The starting design was a 115-residue nanobody modelled against a DUF4145 domain-containing protein, sitting mainly on a helical face and the loops beside it. All structures and outcomes here came from a structural model, so they are plausible but unverified predictions.

Target sequence: MDKPFLINAAKNLANSNQPAPSTYVSILEFLRIYAGEKSSFYKQVNNFKNSHEHNAALAKMILKGFITFLENGLTDGISIERKAQMDVVSDILEQANQLLDTKGVHSAAACVLIGASLEEFLRNWVEDKNLDLGNLKPGIDTYTKILKEAELITKQDFKDITSWAGLRNHAAHGEWDLVCDKSKISLMLQGVNLFLRKYST

Starting nanobody: EVQLVESGGGLVQAGESLRLSCAASGSIDDYSLVGWYRQPPGKQREGVAAIFGESDTSYAESVKGRFAISKANAKNTVYLQMNSLRPEDTAVYYCKVASDSDEYWGQGTQVTVSS

Modelled complex:
């Protein structure tokens, strides 16, 4: 598949006017094929447990984050330099910041996008250090535990990431009435940005 | 995998208090979300209170200021202190723990608040 053609197809899908169930399924299948079943992009969308409309809206936001990876050539499953990885993660986090400032968009959308960015950063870090997952399932909790046991992050980092993972899981599972309110998600975004900056060298 | 058993439910009068407990068969430190949910008669299950990570809490608007969630990691137990109970708090209360891809639920405990 020609990469410019793939990027254009992803952009058209992200801006689709199709009914919500069709939109969700199309994005999920697109991510399964082109991001891979092990990617945080696919896994996040596959785990959404919201209304059809909310699932479609969240799926579009995740797909937009994946388009950024496609545009920067970061989807080949090859280890990337941390600086290039950080530039892409920072761009995705800026998208999350813009969502928080957008009227009519629930903060859950920004929350899932921040979570996806954090998960990809942690996954790449675990891979760069050749740390073994063993029999553990991939995910923020697993990567964070592995990094903590390897003494690559502090006890405070572990606590912070665990809290952010909880907020993301809540948003992904449709528990919006227990609410990731805008101020909580803004603090999450600030915290994630500081965490990434701490470990960007 | 973890099993969750709720206790502390019962029949109380409006204005009274109850404390629910949720005993886990294993460590709850491994989960990024622990919470309480309820299903009122004839309605869908709804969120009541949650702890994200160590101590970051959130509450449904209808229970803010009246309910308090806490956990004791050493006892693998989650609590819900319910004060100033109202008849509309009548429901089966469920405990939940969750990580990225897994969630586990208890079987529930009945809370009935009479006027």
């Amino acid at each position: 598949m020609d990469k410019p053609f793939l990027i254009n197809a992803a952009k058209n899908l992200a801006n689709s006017n199709q009914p919500a169930p069709s939109t969700y399924v199309s994005i999920l299948e697109f991510l399964r094929i082109y991001a891979g079943e092990k990617s945080s992009f696919y896994k996040q969308v596959n785990n959404f447990k919201n209304s059809h409309e909310h699932n479609a809206a969240l799926a579009k936001m995740i797909l937009k984050g994946f388009i950024t990876f496609l545009e920067n050539g970061l989807t080949d499953g090859i280890s990337i330099e941390r600086k290039a990885q950080m530039d892409v993660v920072s761009d995705i986090l800026e998208q999350a910041n813009q969502l928080l400032d957008t009227k009519g968009v629930h903060s859950a959308a920004a929350c899932v996008l921040i979570g996806a960015s954090l998960e990809e950063f942690l996954r790449n870090w675990v891979e760069d250090k050749n740390l073994d997952l063993g029999n553990l399932k991939p995910g923020i909790d697993t990567y964070t535990k592995i990094l903590k046991e390897a003494e690559l992050i502090t006890k405070q980092d572990f606590k912070d990431i665990t809290s952010w993972a909880g907020l993301r899981n809540h948003a992904a599972h449709g528990e919006w009435d227990l609410v990731c309110d805008k101020s909580k998600i803004s603090l999450m975004l600030q915290g994630v940005n500081l965490f990434l900056r701490k470990y960007s060298t | 995998e973890v099993q969750l058993v709720e206790s502390g439910g019962g029949l109380v009068q409006a204005g009274e208090s109850l404390r629910l407990s949720c005993a886990a068969s294993g460590s709850i430190d491994d989960y990024s979300l622990v919470g309480w949910y309820r299903q009122p008669p004839g309605k869908q299950r709804e969120g009541v209170a949650a702890i994200f990570g160590e101590s970051d809490t959130s509450y449904a608007e209808s229970v803010k200021g009246r309910f308090a969630i806490s956990k004791a990691n050493a006892k693998n137990t989650v609590y819900l202190q319910m004060n100033s109970l109202r008849p509309e708090d009548t429901a089966v209360y469920y405990c939940k723990v969750a990580s990225d891809s897994d969630e586990y639920w208890g079987q529930g405990t009945q809370v009935t608040v009479s006027s």

Numbering runs sequentially along each chain, with no antibody scheme. The binder's CDR1 and CDR2 lay against the target's helix from Thr162 to His170, while framework Tyr37 rested on target Glu175. In CDR3, Asp100 reached target Gly139 to Asp141 and Arg168. Each design was built on the best one so far, the reference, and compared with it. Mutated positions always belong to the binder.

## Design 1: position 52

Changing phenylalanine 52 to tryptophan made predicted binding go down. Phe52, in CDR2, had packed against target Gly166, Leu167 and His170, whereas the mutant could not be placed reliably. A helix glycine leaves a shallow spot for a flat ring, and the larger indole may not have fitted.

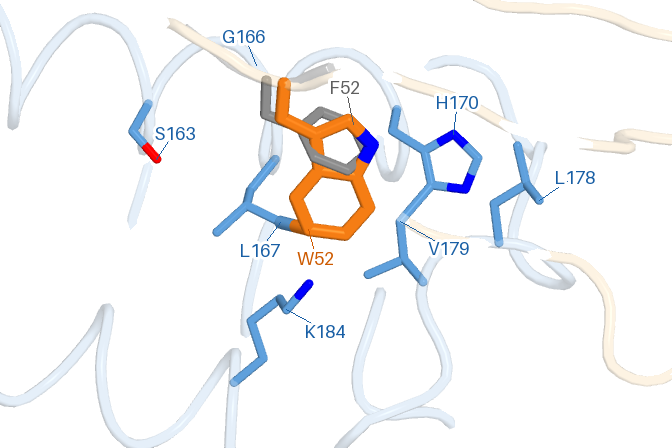
Phenylalanine 52 to tryptophan near target Gly166, Leu167 and His170, with the old side chain gray, the new one orange and target residues blue. Throughout, dashed lines are the polar contacts of just the one model drawn; a bond that most other predictions lack is treated as absent in the text.

## Design 2: position 100

After mutating aspartate 100 to leucine, the binder was predicted to bind more loosely. Asp100 had hydrogen-bonded to the target backbone at Ile140 and Asp141 and formed a salt bridge with Arg168, though it sat near the like charges of Glu119 and Asp141. The mutant's position was uncertain, but losing those polar bonds probably outweighed any relief from repulsion.

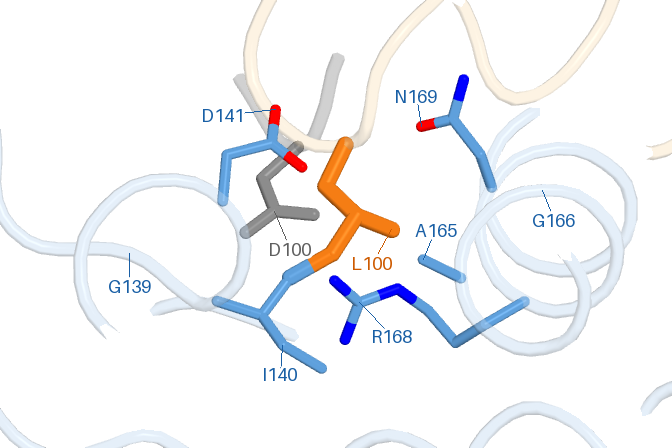
Aspartate 100 to leucine near target Ile140, Asp141 and Arg168.

## Design 3: positions 52, 58 and 100

Carrying phenylalanine 52 to isoleucine, serine 58 to tryptophan and aspartate 100 to asparagine, the binder was predicted to bind less well than the reference. These removed the ring on the target helix, the CDR2 hydroxyl bonded to target Leu178's backbone, and the charge paired with target Arg168. No dependable binding mode emerged, and the blame could not be divided.

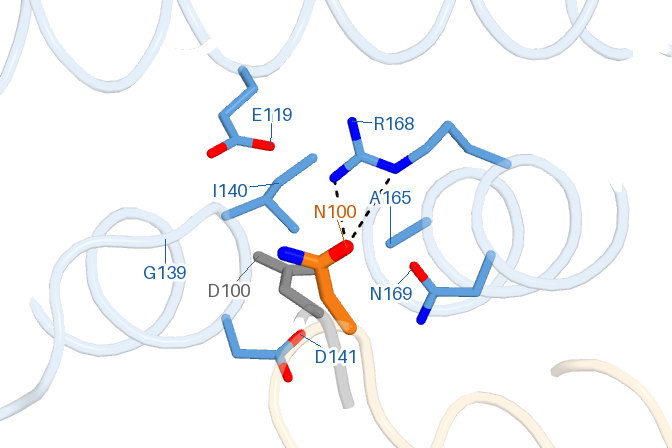
Aspartate 100 to asparagine near target Asp141, Arg168 and Asn169.

## Design 4: position 100

Mutating aspartate 100 to tyrosine weakened predicted affinity, again leaving the complex poorly defined. Tyrosine can hydrogen-bond, but its hydroxyl sits beyond a bulky ring, probably too far out to replace aspartate's short reach to the target backbone.

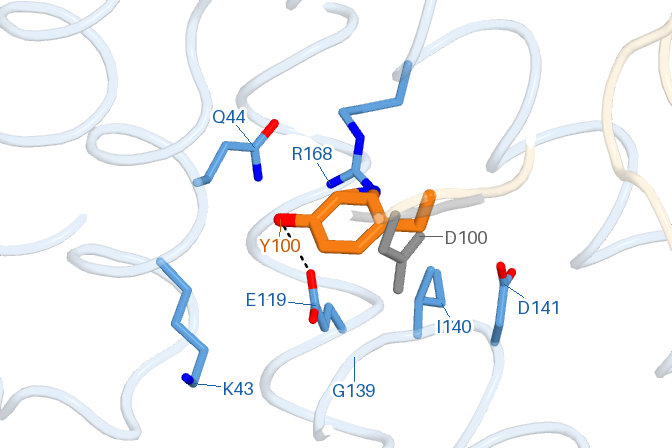
Aspartate 100 to tyrosine near target Glu119, Asp141 and Arg168.

## Design 5: positions 33, 54 and 101

Introducing leucine 33 to serine, glutamate 54 to aspartate and serine 101 to phenylalanine raised predicted binding. In CDR1, Ser33 only grazed target Gly166 and His170, where leucine had packed on His170. In CDR2, Asp54 gained a salt bridge to target Lys159, where glutamate had no lasting partner. In CDR3, Phe101 packed against target Lys43 and Asn47, whereas serine had merely brushed Lys137. Asp100 also moved clear of target Glu119. Any of these could have helped, and all three mutations entered the reference.

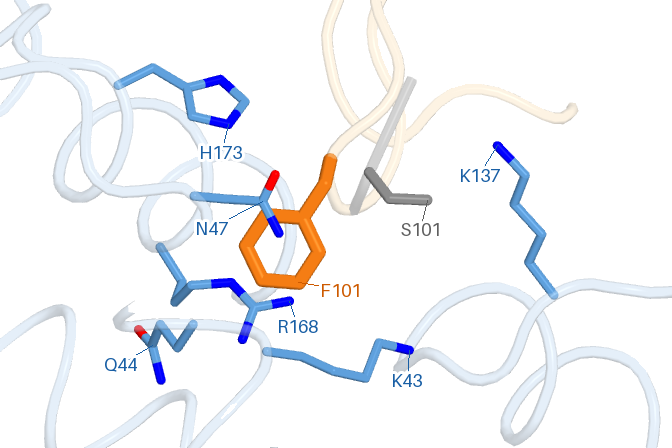
Serine 101 to phenylalanine near target Lys43, Asn47 and Lys137.

## Design 6: position 58

With serine 58 to isoleucine, predicted affinity was compromised. Isoleucine cannot make serine's hydrogen bond to the backbone of target Leu178, and the model no longer settled on a placement. That small hydroxyl seemed to be an anchor.

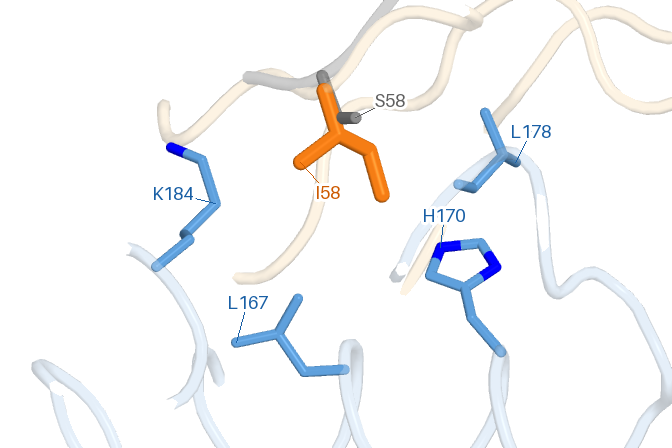
Serine 58 to isoleucine near target His170 and Leu178.

## Design 7: position 30

When aspartate 30 was changed to serine, predicted binding stayed about the same. Neither side chain at this CDR1 position kept in contact with the target, and the reference retained aspartate.

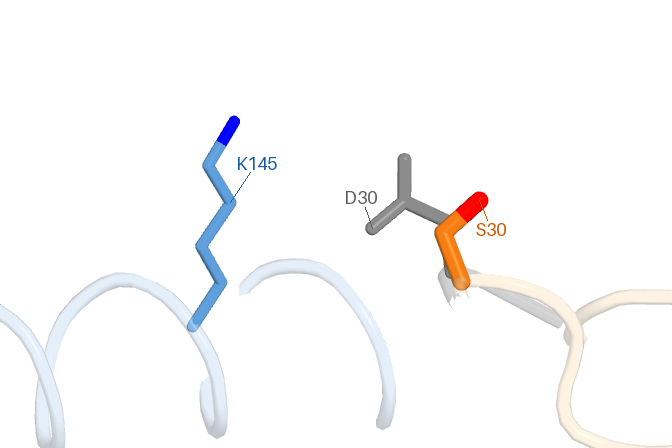
Aspartate 30 to serine near target Lys145.

## Design 8: position 32

After serine 32 to asparagine, the binder was expected to bind much more tightly. Ser32, in CDR1, had packed on target Thr162 and Ala165 and hydrogen-bonded to Asn169. Asn32 hydrogen-bonded to Asp141 instead and extended its packing to Asp141 and Gly166. The longer amide apparently bridged neighbouring target helices while offering a donor to an acidic group. This became the reference.

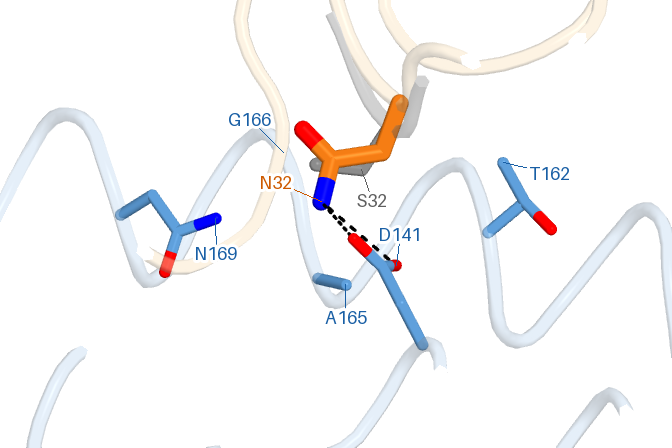
Serine 32 to asparagine near target Asp141, Thr162, Ala165 and Gly166.

## Design 9: positions 33, 53 and 58

Carrying serine 33 to glutamine, glycine 53 to histidine and serine 58 to glutamate, the binder was severely impaired in predicted binding. Ser33 and CDR2's Gly53 had lightly touched the target helix, and Ser58 had bonded to target Leu178. All three grew, so crowding or loss of that bond was plausible, but without a trustworthy placement the cause stayed open.

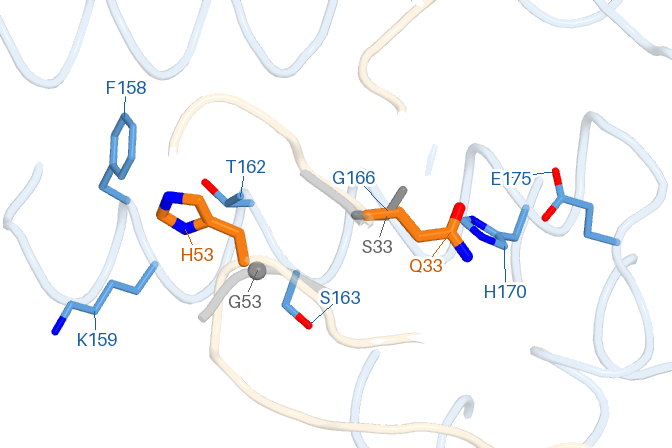
Glycine 53 to histidine and serine 33 to glutamine, overlaid on the earlier design's pose near target Thr162, Ser163 and His170.

## Design 10: position 100

Mutating aspartate 100 to serine improved predicted affinity. Serine gave up the salt bridge to target Arg168 and the bonds to the target backbone, but it still hydrogen-bonded to Asp141 and Asn169, without a like charge beside Asp141. Neighbouring Phe101 left target Asn47 and settled on the Lys137 to Gly139 loop. Binder Ser99 lost its backbone bond to target Asn169, and Asp102 its salt bridge to Lys137.

Unlike leucine or tyrosine, serine is both small and polar, which probably let it shed the repulsion while still bonding at close range. It joined the reference.

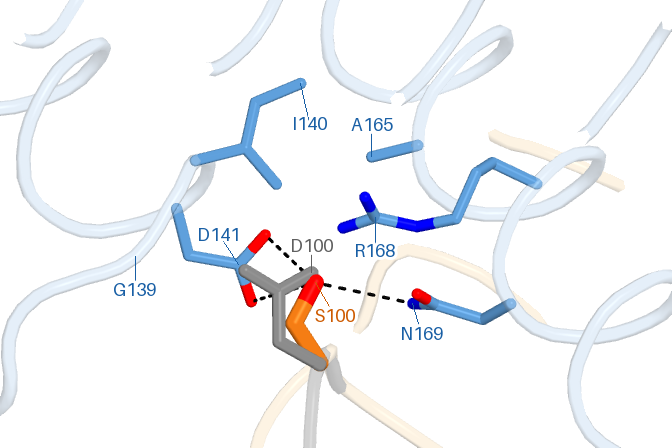
Aspartate 100 to serine near target Asp141, Arg168 and Asn169.

## Design 11: position 57

Introducing threonine 57 to lysine left predicted binding essentially intact. This CDR2 residue bonded to target Lys184 through its backbone, which either side chain allowed. Threonine stayed.

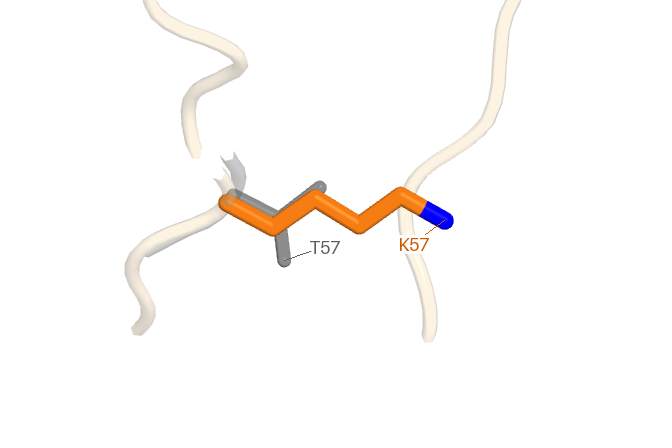
Threonine 57 to lysine, with no target residue close enough to draw.

## Design 12: position 55

With serine 55 to aspartate, predicted affinity fell. Neither residue at this CDR2 position engaged the target consistently, and binder Ser33 actually gained packing and a hydrogen bond with target His170. The contacts did not explain the loss.

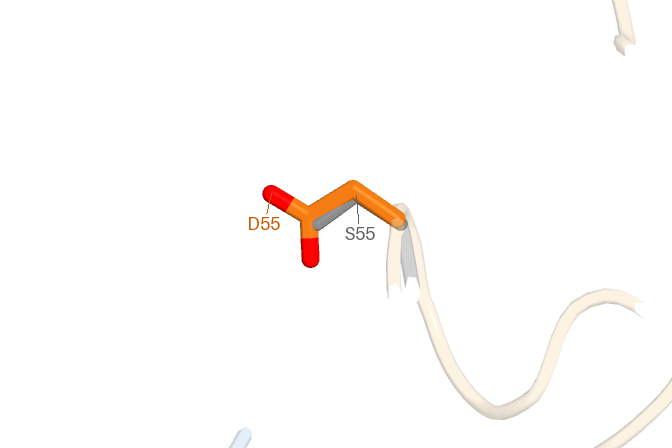
Serine 55 to aspartate, with no target residue near enough to show.

## Design 13: positions 33, 52 and 53

Changing serine 33 to leucine, phenylalanine 52 to tyrosine and glycine 53 to methionine made predicted binding go down. Locally things looked good: Leu33 packed on target His170, Tyr52 kept the ring's packing and hydrogen-bonded to His170, and Met53 packed on Thr162.

Elsewhere, binder Tyr37, Asp54 and Ser58 lost their polar links to target His170, Lys159 and Leu178 respectively, and binder Glu46 approached the like charge of target Asp177. The combined bulk may have nudged the binder off its anchors.

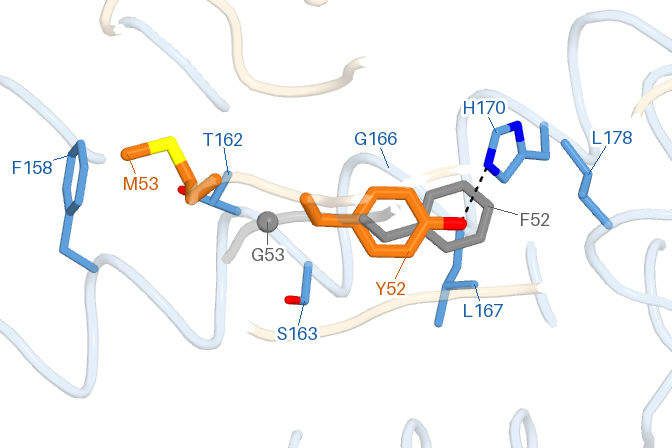
Phenylalanine 52 to tyrosine and glycine 53 to methionine near target Thr162, Gly166 and His170.

## Design 14: positions 29, 55 and 56

After aspartate 29 to serine, serine 55 to aspartate and aspartate 56 to isoleucine, the binder was predicted to bind more tightly. Position 29, in CDR1, had no steady partner either way. In CDR2, Ile56 packed on target Ser163, giving up aspartate's hydrogen bond to it and salt bridge to Lys184. Asp55 took over bonding to Ser163, despite lying near target Asp160. Binder Phe52 added a backbone bond to Ser163 and Ser58 packed on target Leu178, while Asp54 lost its salt bridge to Lys159.

Since Asp55 alone had been unfavorable, its effect evidently depended on context, perhaps on Asp56 vacating Ser163. All three mutations were carried forward.

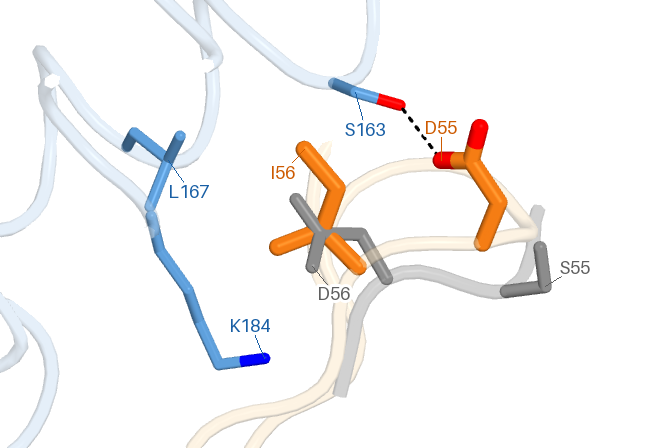
Aspartate 56 to isoleucine and serine 55 to aspartate near target Ser163, Leu167 and Lys184.

## Design 15: position 100

Carrying serine 100 to alanine, the binder was predicted to bind far less well than the reference. The backbone bond to target Asp141 survived, but the side-chain bonds to Asp141 and Asn169 vanished, and binder Phe101 lost its packing on target Gly139 and Asp141. Only a hydroxyl had been removed, so small size alone was apparently not enough.

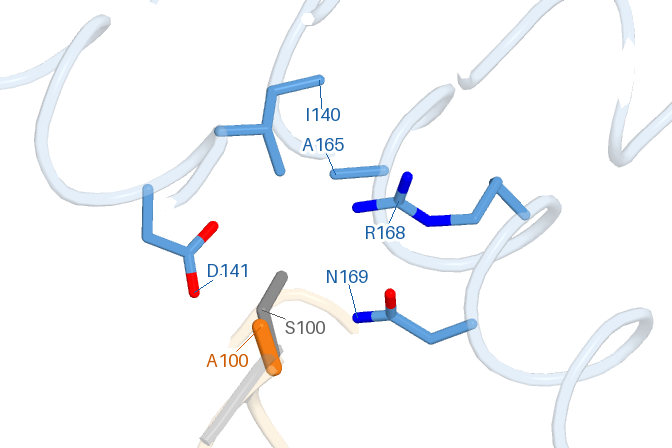
Serine 100 to alanine near target Asp141 and Asn169.

## Design 16: positions 50, 100 and 101

Combining alanine 50 to isoleucine, serine 100 to alanine and phenylalanine 101 to isoleucine sharply weakened predicted affinity. In CDR2, Ile50 packed on target His170 and Leu178, which alanine had only skimmed. However, Ala100 again lacked the hydroxyl bonds, Ile101 kept only target Lys137 from the ring's broad footprint, and binder Tyr37 came off target Leu178. Ala100 had been very costly by itself, so the isoleucines could not be judged separately.

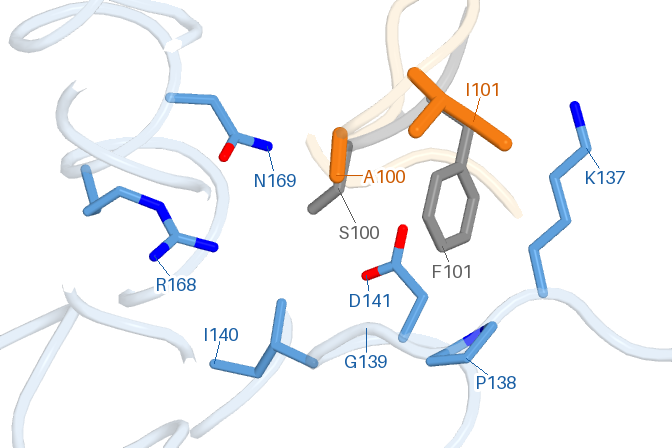
Serine 100 to alanine and phenylalanine 101 to isoleucine near target Lys137, Gly139, Asp141 and Asn169.

## What the predictions favored

Design 14 was the best overall, with a confidently modelled interface and far better predicted binding than the start. It carried Ser29, Asn32, Ser33, Asp54, Asp55, Ile56, Ser100 and Phe101.

Final nanobody: EVQLVESGGGLVQAGESLRLSCAASGSISDYNSVGWYRQPPGKQREGVAAIFGDDITSYAESVKGRFAISKANAKNTVYLQMNSLRPEDTAVYYCKVASSFDEYWGQGTQVTVSS

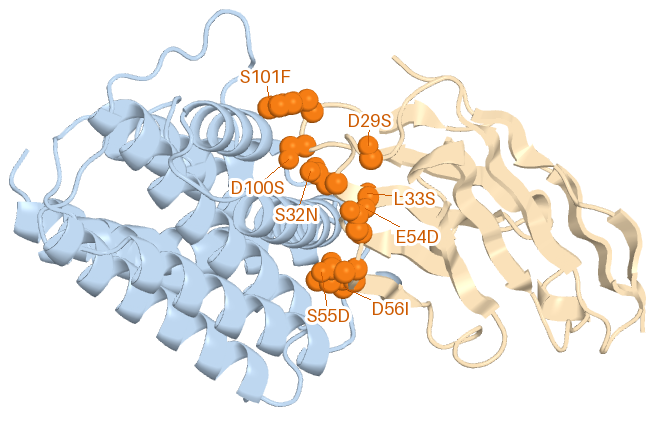
The final complex, with the target pale blue, the binder pale orange and side chains that differ from the start as orange spheres.

The predictions most clearly favored compact, neutral hydrogen-bond donors around target Asp141: asparagine at binder position 32, and serine at 100, which also reached target Asn169. They favored keeping Phe52 over target Gly166 to His170 and Ser58 against the Leu178 backbone, with Tyr37 bonding to target His170 and Glu175. Phe101 on the target's Lys137 to Gly139 loop and the Asp55 and Ile56 pair at target Ser163 also belonged to the best interface, though they were favored only in combinations. Positions 30 and 57 tolerated the changes tried.

The things to avoid, by these predictions, were bulk or a missing hydrogen-bonding group at 100, a nonpolar replacement at 58, tryptophan at 52, aspartate at 55 on its own, and enlarging 33 and 53 together. Extra packing or a salt bridge generally seemed less valuable on this target than short, well-placed hydrogen bonds.